Designing a minibinder against ferrous iron transport protein A

The surface our binder covers is a patch of β-strands and loops, rich in arginines and running into a proline-rich tail, on ferrous iron transport protein A from Actinomycetes. Every structure and outcome here comes from computer prediction, and none has been checked by experiment.

The target: MPVPDPAVPPSDPGPVGSPTTGSTEAPGPGPADRLRATAPGTRVVVRSRIVSGFTDTLGELRSCDGTVAVIDTRGGPAQVVVAHVVAMRIVPPPPPRRSQRVPPG

The starting design, a helical minibinder of 86 residues: SEKIVKEVVKIYEETDNKAKFYKALAKKGLLNPSTILSLARYAAKEGGYDPNSEFFIFLKEGGEKMTKKELANQLEVYAELIKDYV

Structure prediction before any mutation:
Amino acid sequence: MPVPDPAVPPSDPGPVGSPTTGSTEAPGPGPADRLRATAPGTRVVVRSRIVSGFTDTLGELRSCDGTVAVIDTRGGPAQVVVAHVVAMRIVPPPPPRRSQRVPPG
Amino acid sequence: SEKIVKEVVKIYEETDNKAKFYKALAKKGLLNPSTILSLARYAAKEGGYDPNSEFFIFLKEGGEKMTKKELANQLEVYAELIKDYV
Repeated sequence: MPVPDPAVPPSDPGPVGSPTTGSTEAPGPGPADRLRATAPGTRVVVRSRIVSGFTDTLGELRSCDGTVAVIDTRGGPAQVVVAHVVAMRIVPPPPPRRSQRVPPG
Repeated sequence: SEKIVKEVVKIYEETDNKAKFYKALAKKGLLNPSTILSLARYAAKEGGYDPNSEFFIFLKEGGEKMTKKELANQLEVYAELIKDYV
């Protein structure tokens, strides 16, 4: 009696994902990974999930050990749990003061 | 308007922590999305920032639905960015 068979290789088509559906968040480094890759001294805004919604922390990144980032805010150092971070952005440097932003014309 | 922007920056410079900043903004009725828009326009007009960059879009994304605390956090970011241009 032949056993049910093992002769078929499983040729699943591999990852099914059609790349056209990146409507929410694309896969890739998340904000936690981006925060960990951010150089100390960089000014950032970090948005963290909390029970009541979200909170933003503005300041200079002092350190990140992979689990906790310490951000120097104007109210003192703040600890941010990296796993709670849902977004972050680097604060842009101040542009030079404009001397002639609108050309004659 | 520029008066609102100058008021926010003045309060930012007069206060030395987030709680005092929040309280003063609340007392003056400045914790609303239109104040965010005023500072964003000022950042572009006087500071040369691109208000349509990902950074500023991120800051504005929840402005219409932000809590008063979230508005104050965002105003603190704008005040820090523009204080030297006021």

Each round mutates the binder and compares the result with the reference, the best design so far.

1. Does predicted binding go up, go down or stay flat after Glu70 to Val? It stays about flat. Both side chains, in helix 5, only graze the target's Phe54, so there seems little to lose. The starting design remains the reference.

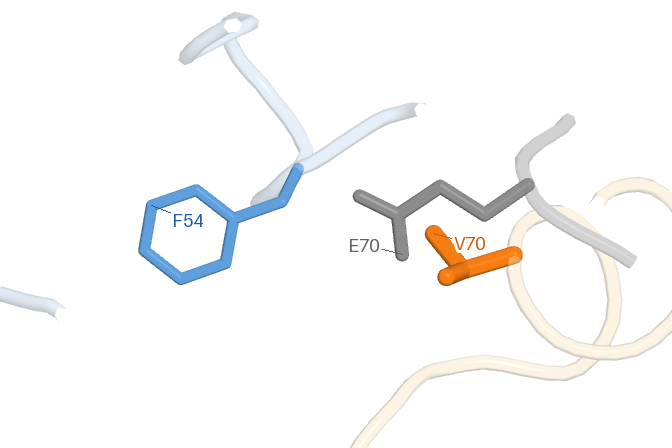
Glu70 to Val beside the target's Phe54, with the old side chain gray, the new one orange and target residues blue. Only one of the repeated predictions is pictured each time, with dashes for its possible hydrogen bonds; only those that persist from model to model count as bonds in the text.

2. Is Glu76 to Asp a predicted upgrade over the reference? No, it's a sideways move, and we keep Glu. The shorter acid still reaches from helix 5 to form a salt bridge with the target's Arg74, which probably explains the tie.

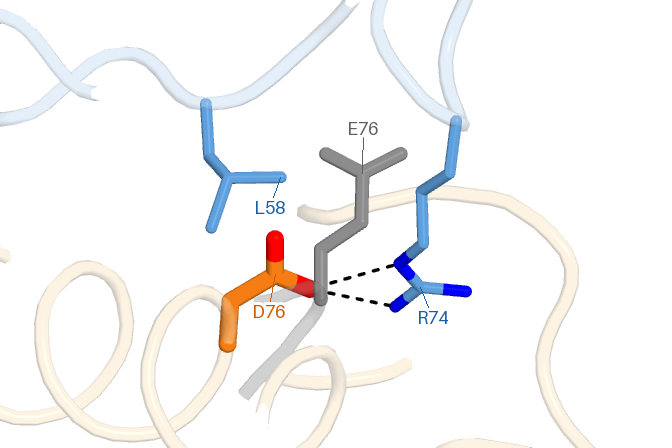
Glu76 to Asp, with the target's Leu58 and Arg74.

3. Is modelled binding impaired by Ser34 to Lys together with Gln74 to Arg? Not at all; it's greatly enhanced, and this becomes the reference. Position 34, in helix 3, has no steady target contact either way. Gln74, in helix 5, had none, but the binder's new Arg74 forms a salt bridge with the target's Asp56, despite lying near the target's positive Arg47. The binder's Lys18 also gains a hydrogen bond to the Asp56 backbone. This round alone cannot divide the credit between the mutations.

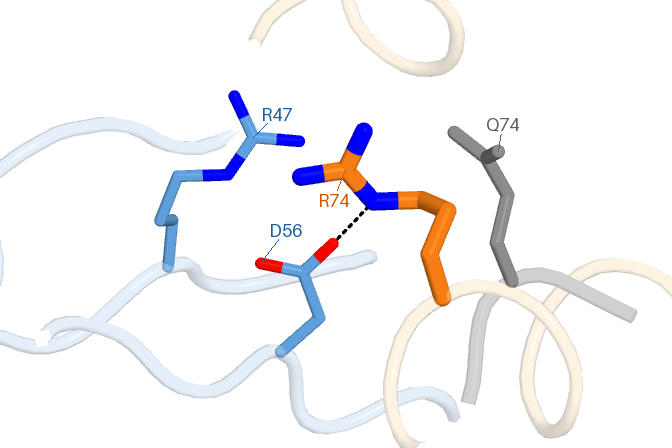
Gln74 to Arg, with the target's Arg47 and Asp56.

4. True or false: Phe55 to Ala would boost predicted affinity? False; it falls sharply. From helix 4, the ring lies against the target's Val45, Arg89, Ile90, Val91 and Pro92, whereas Ala reaches only Val91. Other contacts rearrange, and the binder's Glu80 loses its salt bridge to the target's Arg43. A methyl group is presumably too small to cover this largely nonpolar patch, so Phe stays.

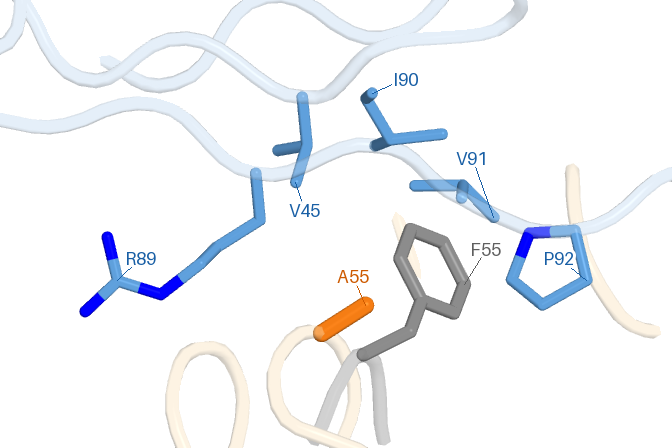
Phe55 to Ala, with the target's Val45, Arg89, Ile90, Val91 and Pro92.

5. Up, down or flat for computed binding after Leu59 to Asp? Down, a long way. Either residue merely brushes the target's Arg47, but elsewhere the binder's Phe58 lets go of Arg89, Tyr49 of Pro95 and Lys18 of Asp56. Leu59, which we keep, may support helix 4 in a way that a small, charged residue cannot.

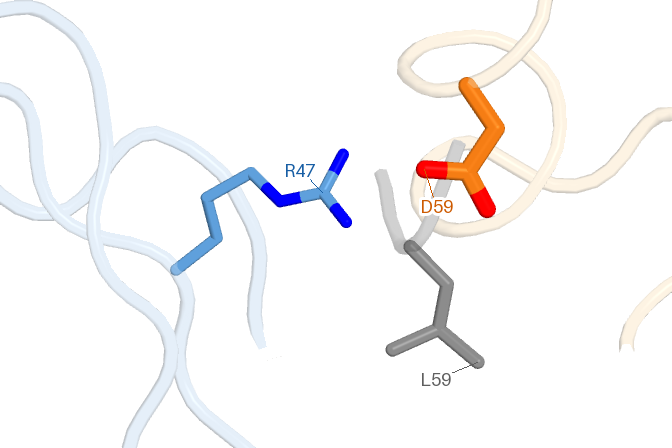
Leu59 to Asp near the target's Arg47, with the old binder laid onto the new pose.

6. Is changing the binder's Arg74 back to Gln an upgrade in the model? No, it's a large downgrade, and Arg stays. Gln only skims the target's Arg47 and gives up the salt bridge to Asp56. Since Lys34 is still present, this isolates the arginine's value: pairing with Asp56 apparently outweighs any repulsion from Arg47.

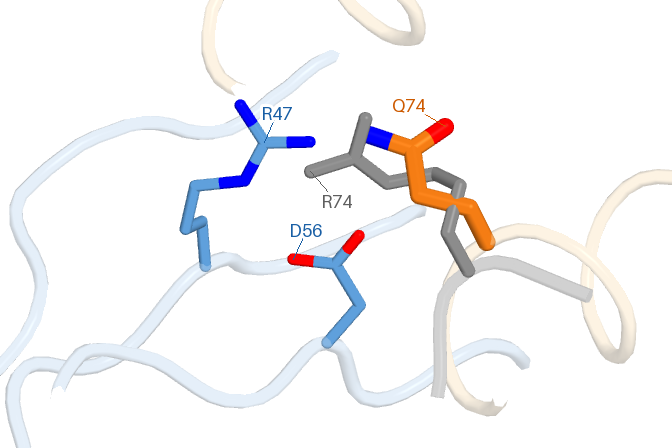
The binder's Arg74 to Gln, with the target's Arg47 and Asp56.

7. Is predicted binding impaired by Phe55 to Ser? Yes, severely, so the reference stands. Ser holds none of the ring's contacts, and the binder's Tyr49 comes away from the target's Pro92. Small and polar, Ser seems no better suited to this patch than Ala.

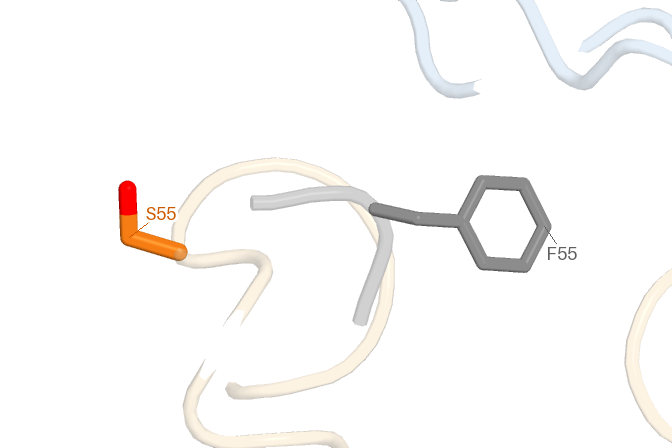
Phe55 to Ser, with the old binder laid onto the new pose and no target residue close enough to draw.

8. True or false: Tyr12 to Phe with Glu70 to Leu would raise computed affinity? False; it stays about level, and neither is kept. In helix 1, Phe12 preserves both the packing and the backbone hydrogen bond with the target's Arg74, so the hydroxyl looks dispensable. Leu70 trades Glu70's hydrogen bond to the target's Phe54 backbone for contact with Gly53 and Thr55, while the binder's Lys18 loses its bond to Asp56. Opposing effects could be cancelling.

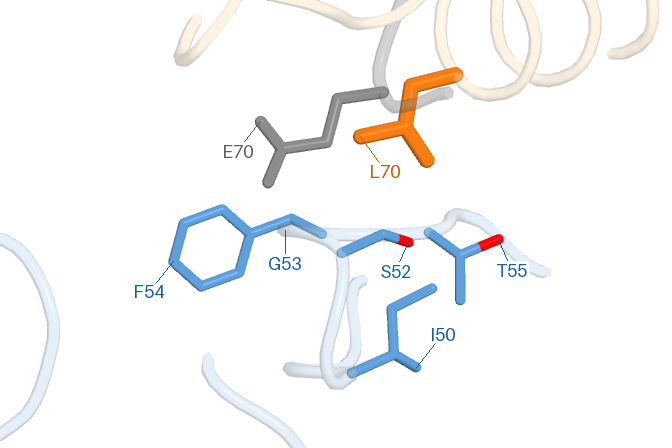
Glu70 to Leu, with the target's Ile50, Ser52, Gly53, Phe54 and Thr55.

9. Which way does modelled binding move after Tyr22 to Arg: up, down or neither? Up, and we have a new reference. Neither residue, in helix 2, touches the target steadily, and the binder's Lys18 actually loses its hydrogen bond to Asp56. The contacts do not explain this gain.

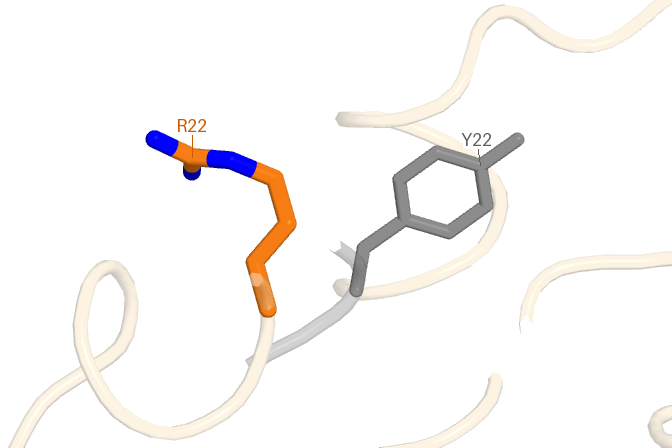
Tyr22 to Arg, with no target residue close enough to draw.

10. Is Leu59 to Ser a predicted upgrade? No, it's a steep downgrade, and Leu remains. The faint contact with the target's Arg47 disappears and the binder shifts. Its Tyr85 picks up Pro94, but Phe55 leaves Val91 and Pro92, and Phe58 loses its backbone hydrogen bond to Arg47. As both Asp and Ser do badly, the likely need is for a nonpolar side chain that holds the neighbouring rings in place.

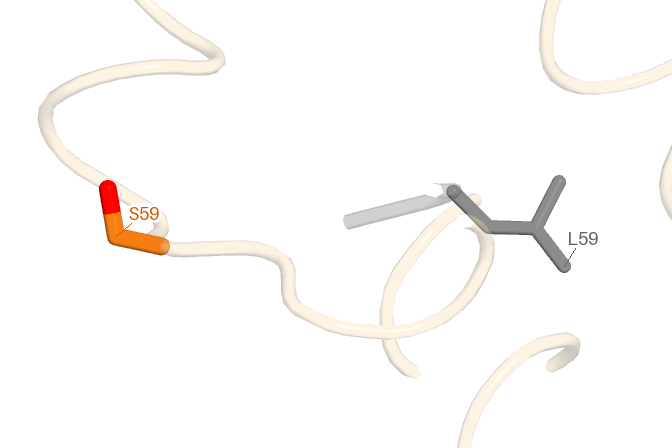
Leu59 to Ser, with the old binder laid onto the new pose and no target residue close enough to draw.

11. Is computed binding impaired by Glu46 to Lys? Yes, it's impaired, and we keep Glu. From helix 3, the acid lightly touches Arg98 and Arg101 in the target's tail, while Lys makes no steady contact. Reversing the charge plausibly turns a loose attraction into repulsion.

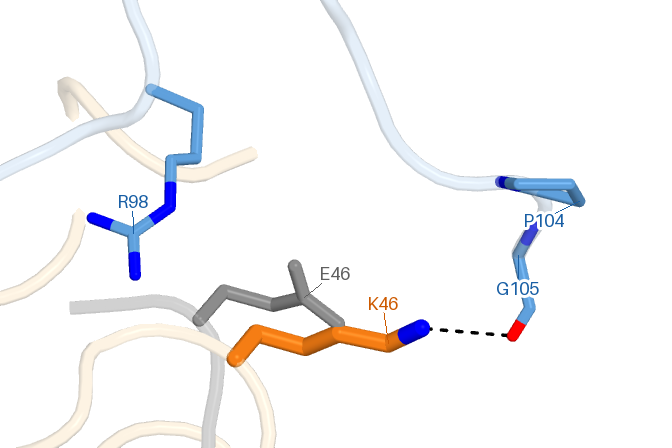
Glu46 to Lys, with the target's Arg98, Pro104 and Gly105.

12. True or false: Phe55 to Met would boost affinity in the model? False; it drops heavily, and Phe stays again. Of the ring's partners on the target, Met keeps Val91 and loses Val45, Arg89 and Pro92. The salt bridge from the binder's Glu80 to Arg43 also breaks. Met is sizeable and nonpolar, so the patch seems to need the ring's broad, flat shape as well.

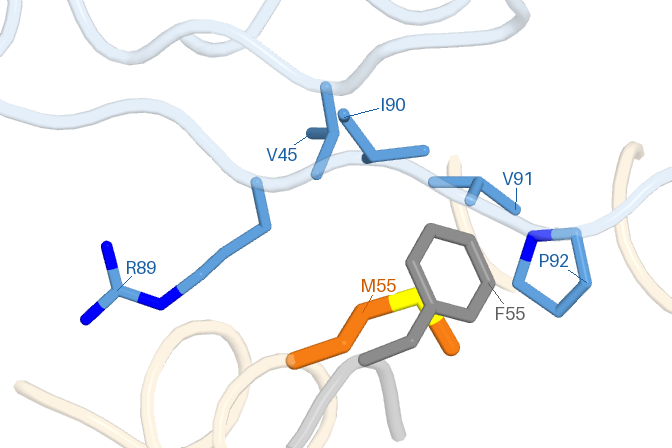
Phe55 to Met, with the target's Val45, Arg89, Ile90, Val91 and Pro92.

13. Up, down or flat for predicted binding when Glu46 to Lys is paired with Phe58 to Tyr? Far down, and neither is kept. Lys46 again loses touch with the tail. Phe58, in helix 4, nestles among the target's Val45, Arg47, Ala87 and Arg89, whereas Tyr rests against Arg47 and Phe54 and lacks the backbone hydrogen bond to Arg47. The binder shifts, pulling its Tyr49 off Pro95 and Tyr85 off Arg97. Lys46 alone cost less, which suggests the extra hydroxyl fits poorly, though Tyr58 is not tested by itself.

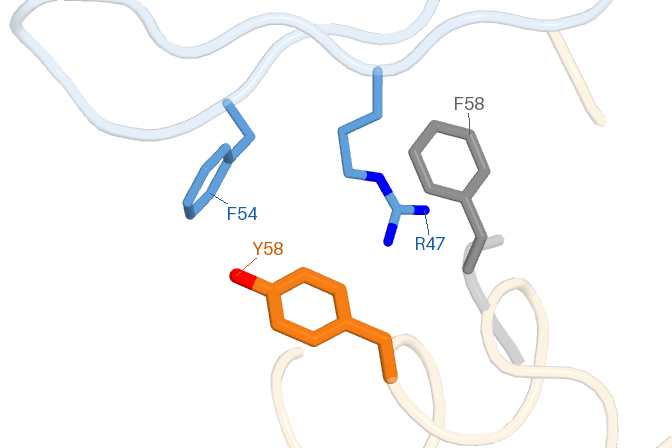
Phe58 to Tyr, with the target's Arg47 and Phe54 and the old binder laid onto the new pose.

14. Is Glu76 to Phe an upgrade for computed binding? No, it's a downgrade, so Glu stays. The salt bridge with the target's Arg74 gives way to a glancing contact, although the binder's Lys18 regains its bond to Asp56. With Asp tolerated here, negative charge appears to be what counts.

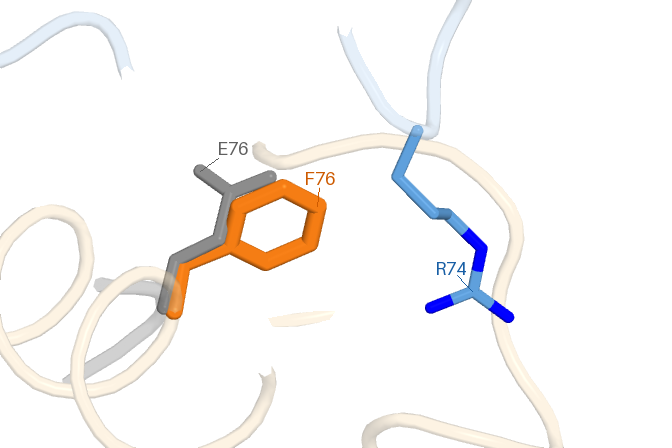
Glu76 to Phe beside the target's Arg74.

15. Is modelled binding impaired by Lys18 to Ser? On the contrary, it's enhanced, and this becomes the reference. In helix 2, Lys was only grazing the target's Asp56, and Ser just brushes the target's Arg74. Removing a positive charge near that arginine may help, but such faint contacts leave the reason open.

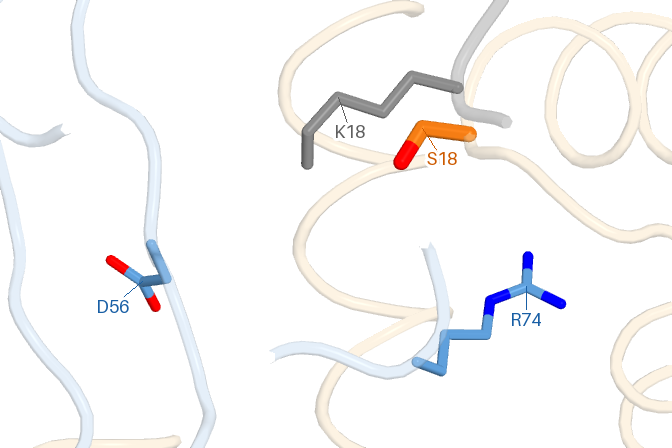
Lys18 to Ser, with the target's Asp56 and Arg74.

16. True or false: Tyr49 to Phe would lift predicted affinity? False; it stays about level, and we keep Tyr. Either ring reaches from its loop to lie against the target's Pro95, so the hydroxyl seems to add little. The binder's Tyr85 loses a backbone hydrogen bond to Arg97 at no evident cost.

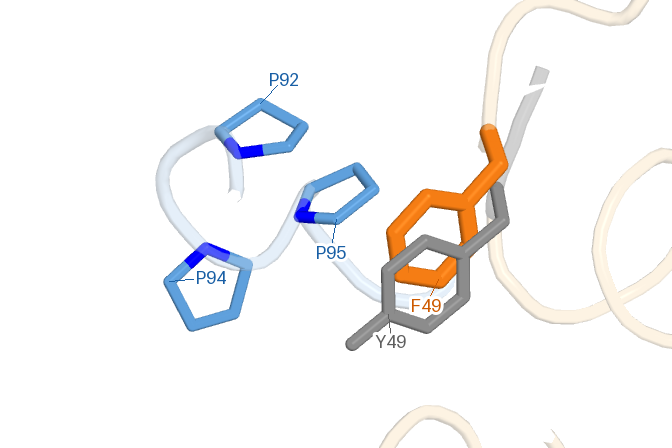
Tyr49 to Phe, with the target's Pro92, Pro94 and Pro95.

The best design comes from round 15 and carries Lys18 to Ser, Tyr22 to Arg, Ser34 to Lys and Gln74 to Arg. It is predicted to bind far better than the start, with a confidently modelled interface.

Its sequence: SEKIVKEVVKIYEETDNSAKFRKALAKKGLLNPKTILSLARYAAKEGGYDPNSEFFIFLKEGGEKMTKKELANRLEVYAELIKDYV

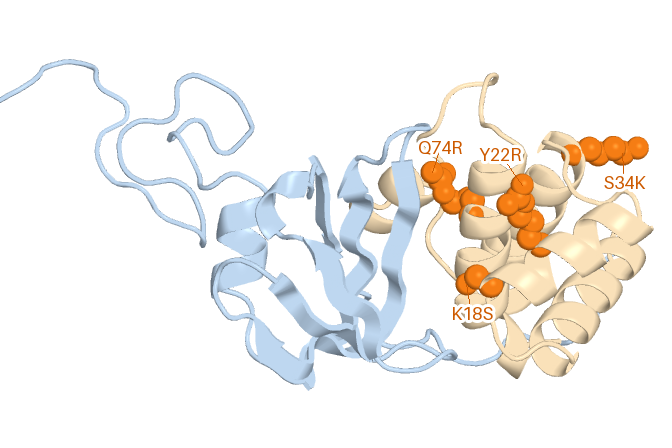
The final complex, with the target pale blue, the binder pale orange and the side chains that differ from the start as orange spheres.

So what does this target want from a binder? The predictions favor Phe at binder positions 55 and 58, covering the target's surface around Val45 and Arg89, with Leu59 apparently supporting them. They favor matched charges: the binder's Arg74 facing Asp56, an acid at 76 facing the target's Arg74, and Glu46 near the tail's arginines. The binder's Glu61 and Glu80 also pair with the target's Arg47 and Arg43, though neither is mutated here.

Either Tyr or Phe appears to serve at binder positions 12 and 49, and position 70 is forgiving. Ser18 and Arg22 are favored for uncertain reasons, while Lys34 has no demonstrated role. The predictions argue against Ala, Ser or Met at 55, small polar residues at 59, Lys at 46, giving up the salt bridge at 74 or 76, and probably Tyr at 58.